The target, alkyl hydroperoxide reductase subunit C: MRSVFIIDPNKKVRLTITYPASTGRNFAEVLRVLDSLQLTDEHKLATPVNWQDGDDCIIVPAVSNEEAKTLFPEGWDEQKPYLRLVKQPKRS

The starting design, a 68-residue minibinder: PFRRLERLLRREGFRARVEPLPPEVRRRGPIIYVTSARGQEAELLVPAASWSDEDHVDVVRMVMRMLQ

The site centered on a target strand running from S3 to D8. The binder laid its third strand alongside it, with E41, E43 and L45 forming backbone hydrogen bonds to target S3, F5 and I7. Nonpolar binder side chains met target F5 and I7 on the strand, and F27, V30 and L34 on a neighboring helix. Around these, target R2, R25 and K11 formed salt bridges with acidic binder residues. Every structure and binding outcome described here was predicted by computation, and none was measured.

Each round made one or more replacements in the template, the best binder so far, and was judged against it.

Round 1 combined Y33->E, E41->D and L44->E. Binder Y33 had no lasting target contact, E41 formed a salt bridge with target R2, and L44 rested against target F5 and I7. Computed binding went down sharply, and no reliable complex emerged. Placing a charge on nonpolar surface was a plausible cause, though the three effects could not be separated.

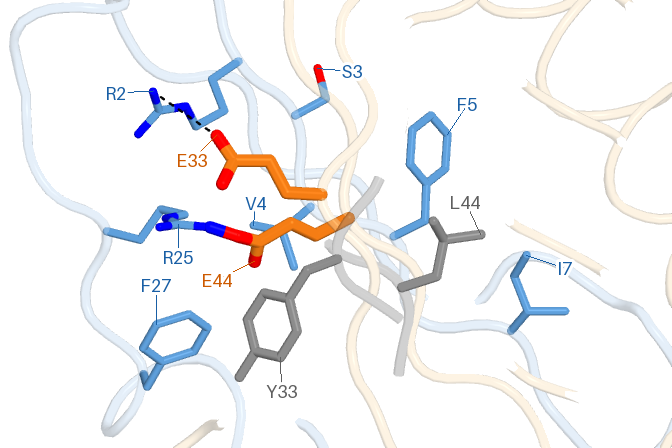
L44->E and Y33->E near target R2, F5 and I7, with old side chains in gray, new ones in orange and target residues in blue. These views use one predicted model apiece and draw its polar contacts as dashes; the text counts only contacts that most of the models share.

Round 2 made P47->L in the loop after the binder's third strand, where proline touched target L34. The replacement was predicted to diminish binding. The binder's placement became uncertain, so the contacts offered no explanation.

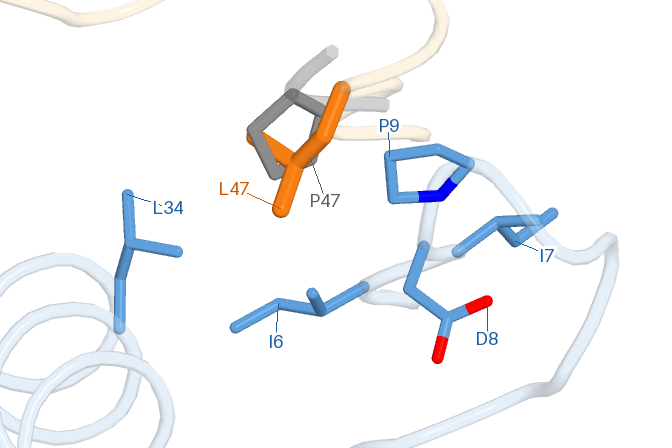
P47->L beside target I6, I7 and L34.

Round 3 tested M66->Q in the binder's second helix, where methionine lay against target F5. Computed binding went up greatly, and this design became the template. Glutamine only grazed target F5 and V13. Elsewhere, binder E43 gained contact with target V4, and binder A48 and W51 with target P9, while binder M62 left target I7 and K11. The benefit may therefore have come from letting the whole binder settle differently.

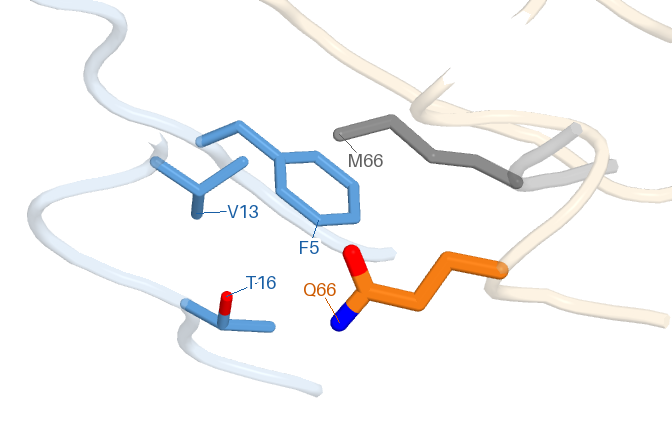
M66->Q near target F5, V13 and T16, with the old binder superimposed on the new pose.

In round 4, A48->L enlarged a binder loop residue that sat against target P9. This was computed to be unfavorable. Leucine merely brushed target P9 and Q38, although binder R27 gained contact with target L34 and a salt bridge to target D35. Alanine probably fitted more closely beside the proline ring.

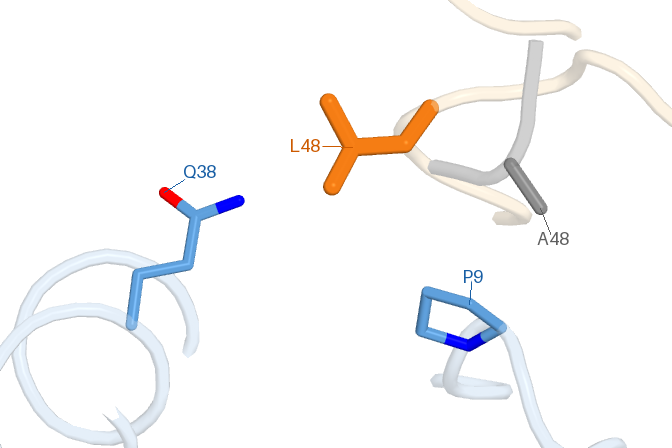
A48->L beside target P9 and Q38.

Round 5 introduced R26->L, removing a binder loop arginine that touched target R91 despite their shared positive charge. Computed binding went down. Leucine found no stable partner, suggesting that the lost contact was worth more than any relief from repulsion.

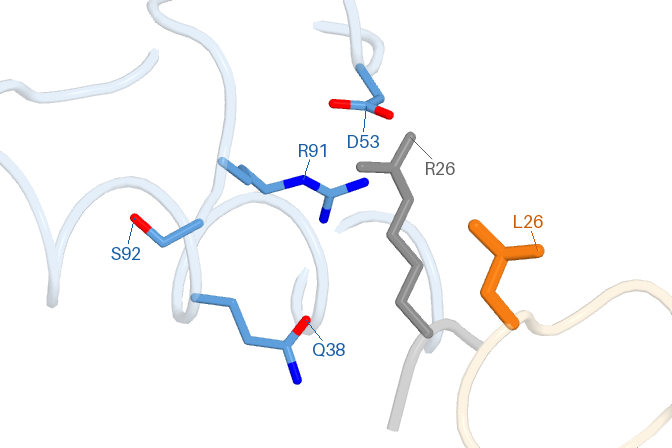
R26->L with target Q38, D53 and R91.

Round 6 brought together A42->R, E43->P and D58->E. Binder A42 touched target F5, E43 bonded to the target strand and paired with target R25, and D58 paired with target K11. The set was predicted to diminish binding severely, leaving no dependable arrangement. Proline lacks the backbone amide hydrogen used in strand pairing, making it one likely contributor.

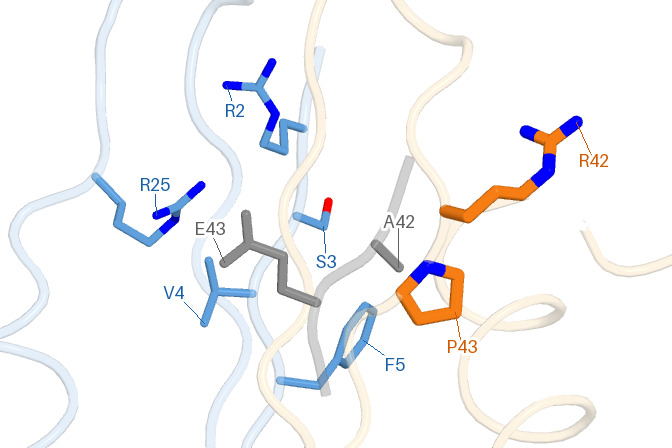
E43->P and A42->R near target S3, F5 and R25, with the variant superimposed on the template's pose.

Round 7 made D55->N in the binder's second helix, where aspartate formed a salt bridge with target K11. Computed binding was essentially unchanged, and the template was kept. Asparagine still lay against the lysine and formed a hydrogen bond to it, so a neutral polar group of similar size apparently sufficed.

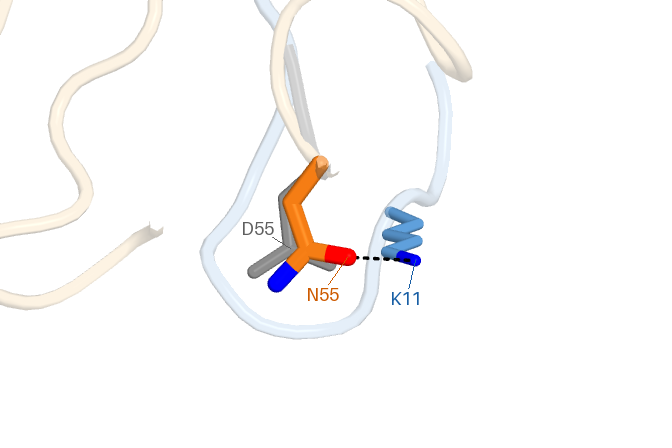
D55->N beside target K11.

In round 8, A42->N altered the binder strand residue whose methyl group met target F5. The change was computed to be highly unfavorable. Asparagine kept that contact, and binder Q40 gained a hydrogen bond to the backbone of target M1, but binder E41 lost its backbone bond to target S3. The larger, polar side chain seemed to disturb one end of the strand pairing.

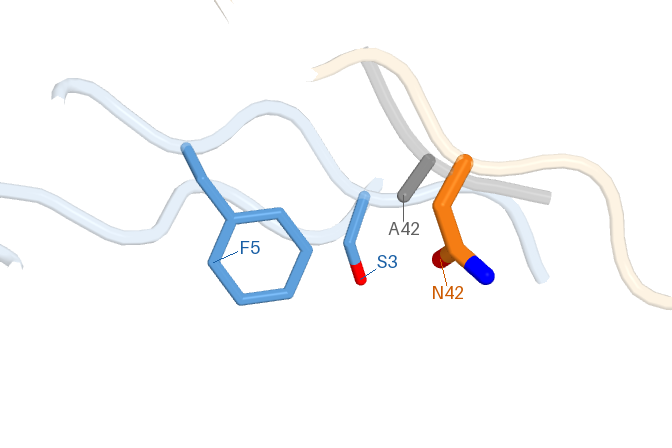
A42->N beside target S3 and F5.

Round 9 returned to the binder aspartate paired with target K11, this time with D55->Y. Computed binding went down steeply. Tyrosine touched target P9 and K11 and hydrogen-bonded to the backbone of target D8, but binder W51 and V59 both lost contact with that lysine. Unlike the compact asparagine, the ring may have made its contacts at its neighbors' expense.

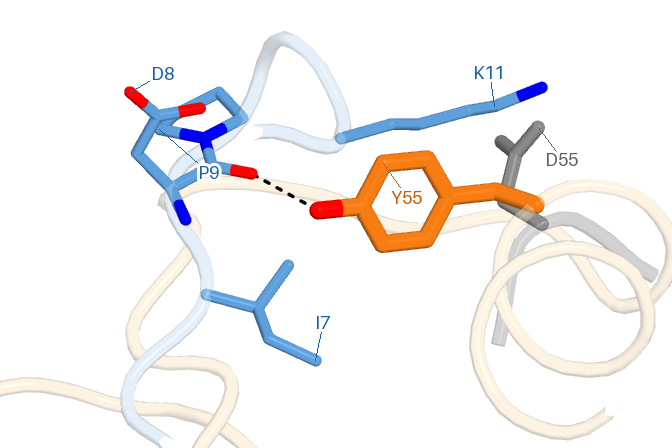
D55->Y among target D8, P9 and K11.

Round 10 combined A42->S, P47->L and W51->M. Binder A42 touched target F5, P47 touched target L34, and W51 covered target I7, P9 and K11 while hydrogen-bonding to the P9 backbone. Together they were predicted to diminish binding greatly. Serine retained target F5, and leucine added contacts with target I6 and D8 and a backbone bond to I7, but methionine kept only target P9. Binder E41 and V46 also ceased to rest against target R2 and I7, respectively. These losses presumably outweighed the gains.

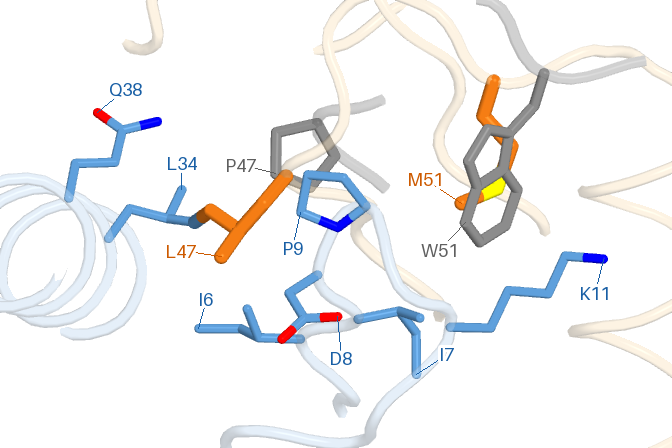
P47->L and W51->M with target I6, I7, P9, K11 and L34.

Round 11 tried R26->Y at the binder arginine next to target R91. The replacement was computed to be unfavorable. Like leucine, tyrosine made no persistent target contact. A long, flexible, polar side chain may have suited this loop better than either.

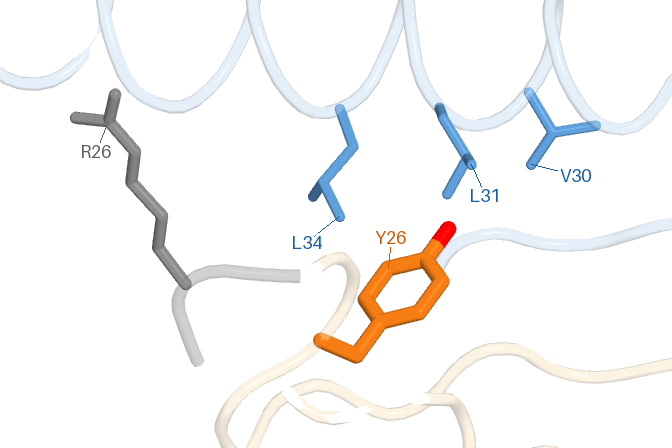
R26->Y with target V30, L31 and L34, the old binder superimposed on the new pose.

Round 12 joined I31->N to P47->L and W51->M. Binder I31, in the second strand, had no regular target contact in this template, while P47 met target L34 and W51 met target I7, P9 and K11. The combination was predicted to boost binding, and all three replacements entered the template. Asparagine made no lasting contact, methionine touched target P9 and K11, and leucine lay against target I6 and L34 with a backbone bond to I7. Binder E24 reached target L31, while binder E43 and L45 lost target V4 and V30, respectively.

Leucine has the amide hydrogen that proline lacks and may have extended the strand pairing. Yet it had been unfavorable alone in the starting design, so any benefit depended on context. The contrast with round 10 pointed to keeping A42, adding N31, or both.

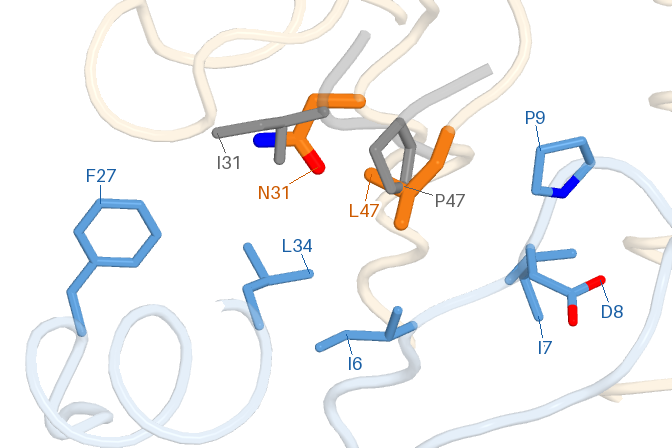
P47->L and I31->N with target I6, I7, F27 and L34.

Round 13 made L44->N, where the binder's leucine contacted target F5 and I7. Computed binding went far down, and the binder could not be placed with confidence. A polar amide was probably a poor cover for these hydrophobic side chains.

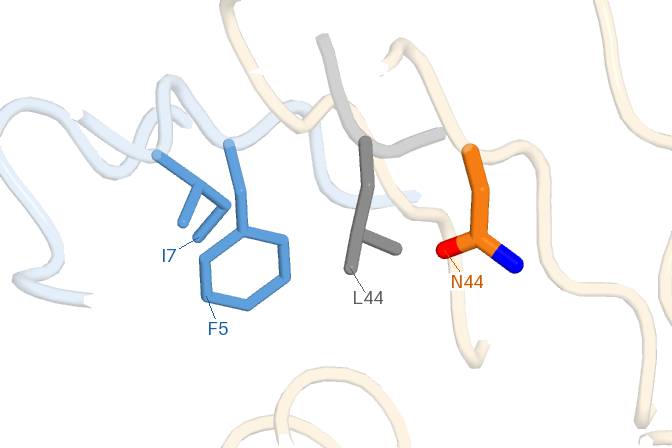
L44->N beside target F5 and I7, with the variant superimposed on the template's pose.

Round 14 replaced the same leucine, again facing target F5 and I7, through L44->E. This was computed to be strongly unfavorable and gave no well-defined complex. Both the amide and the acid would have to shed water to sit here, which suggested a need for a nonpolar residue.

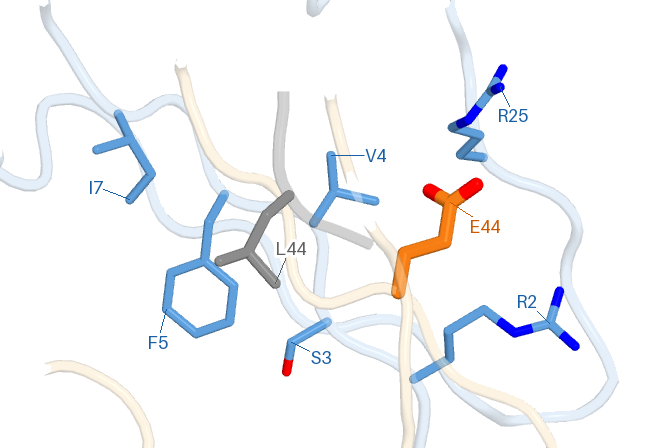
L44->E near target F5 and I7, with the variant overlaid on the template's pose.

In round 15, E43->A shortened the binder glutamate that formed a salt bridge with target R25 and backbone bonds with target S3 and F5. It was predicted to diminish binding drastically, and the model settled on no clear placement. Since alanine can make the same backbone bonds, the side chain and its salt bridge were the likely loss.

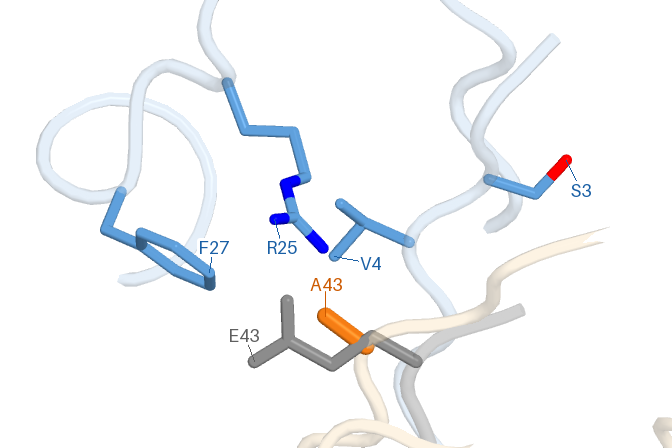
E43->A with target S3, V4, R25 and F27.

Round 16 tested E41->D alone, at the binder residue that paired with target R2 and bonded to the backbone of target S3. Computed binding went down sharply, with no trustworthy complex to inspect. Aspartate keeps the charge but is one methylene shorter and less suited to strands, so reach or backbone preference may have mattered.

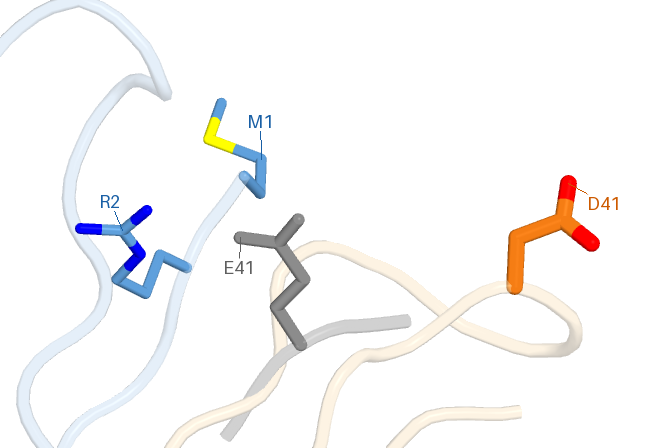
E41->D beside target M1 and R2, with the variant overlaid on the template's pose.

Round 17 combined P22->V, Q66->E and L67->I. Binder P22 touched target F27, while Q66 skimmed target F5 and L67 leaned on it. The set was computed to be very unfavorable, and the binder's position was unresolved. A new charge near the ring, or a beta-branched residue in the helix, could have contributed, but no replacement was isolated.

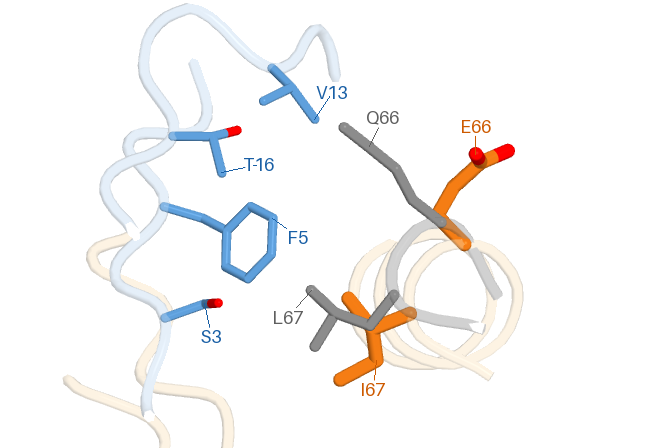
L67->I and Q66->E near target S3, F5 and V13.

Round 18 introduced L45->F. In the template, binder L45 made backbone bonds to target F5 and I7, but its side chain had no steady partner. Computed binding went up, and the variant became the template. Phenylalanine preserved those bonds and nestled among target V4, I6, F27 and V30, while binder V25 gained contact with target F27. The larger ring appeared to fill a hydrophobic space between the target's strand and helix.

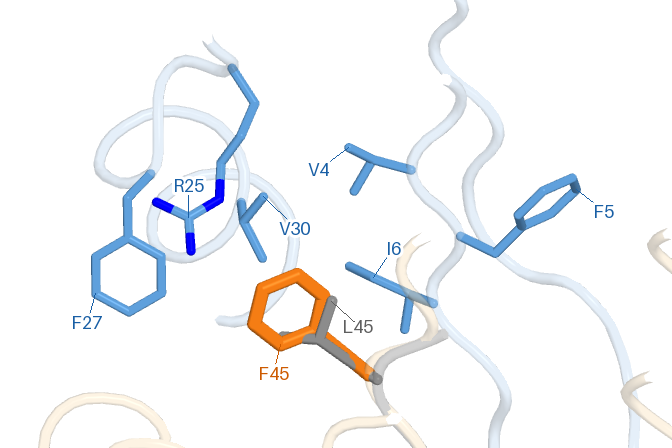
L45->F among target V4, I6, F27 and V30.

Round 19 made P22->F, A42->Y and V63->I. Binder P22 lay against target F27, and A42 and V63 against target F5. The replacements were predicted to diminish binding greatly, and no credible complex resulted. Crowding around target F5 would fit the earlier enlargements of A42, although the individual effects remained unknown.

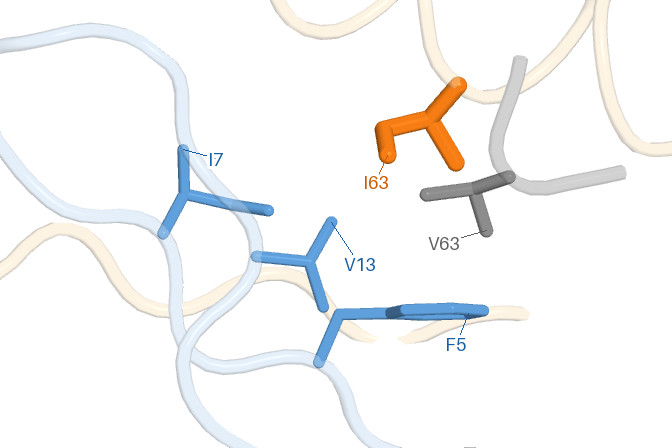
V63->I near target F5, I7 and V13.

The best design was the template from round 18, which carried I31->N, L45->F, P47->L, W51->M and M66->Q. Its computed binding was far above that of the start, and its interface was predicted with confidence.

Its sequence: PFRRLERLLRREGFRARVEPLPPEVRRRGPNIYVTSARGQEAELFVLAASMSDEDHVDVVRMVMRQLQ

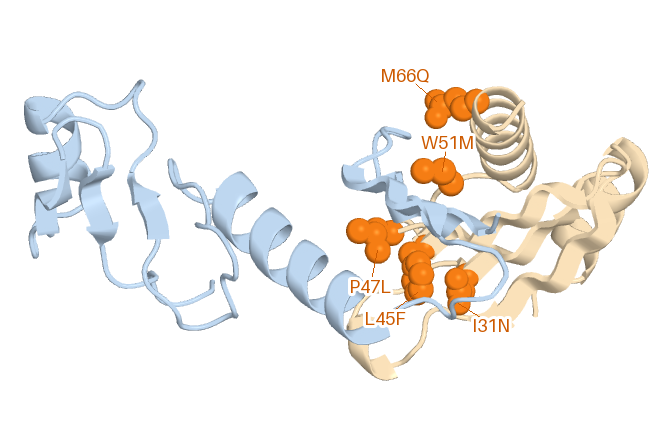
The final complex, with the target in pale blue, the binder in pale orange and side chains that differ from the start as orange spheres.

The predictions favored a binder that paired residues 41 to 47 with the target strand at S3, F5 and I7. Along that stretch they preferred glutamates at 41 and 43 to reach target R2 and R25, a small alanine at 42 and a nonpolar leucine at 44 against target F5, and an aromatic ring at 45 between the target's strand and helix. Leucine at 47 and methionine at 51 were favored only in the combination that included asparagine at 31.

Around this core, the models preferred arginine at binder position 26, alanine at 48 beside target P9, a compact aspartate or asparagine at 55 for target K11, and glutamine over methionine at 66. They argued against shortening the strand's glutamates, placing polar groups at 44, and adding bulk at 42, 48 or 55. Extra size was favored where it seemed to fill nonpolar space while leaving the backbone pairing intact.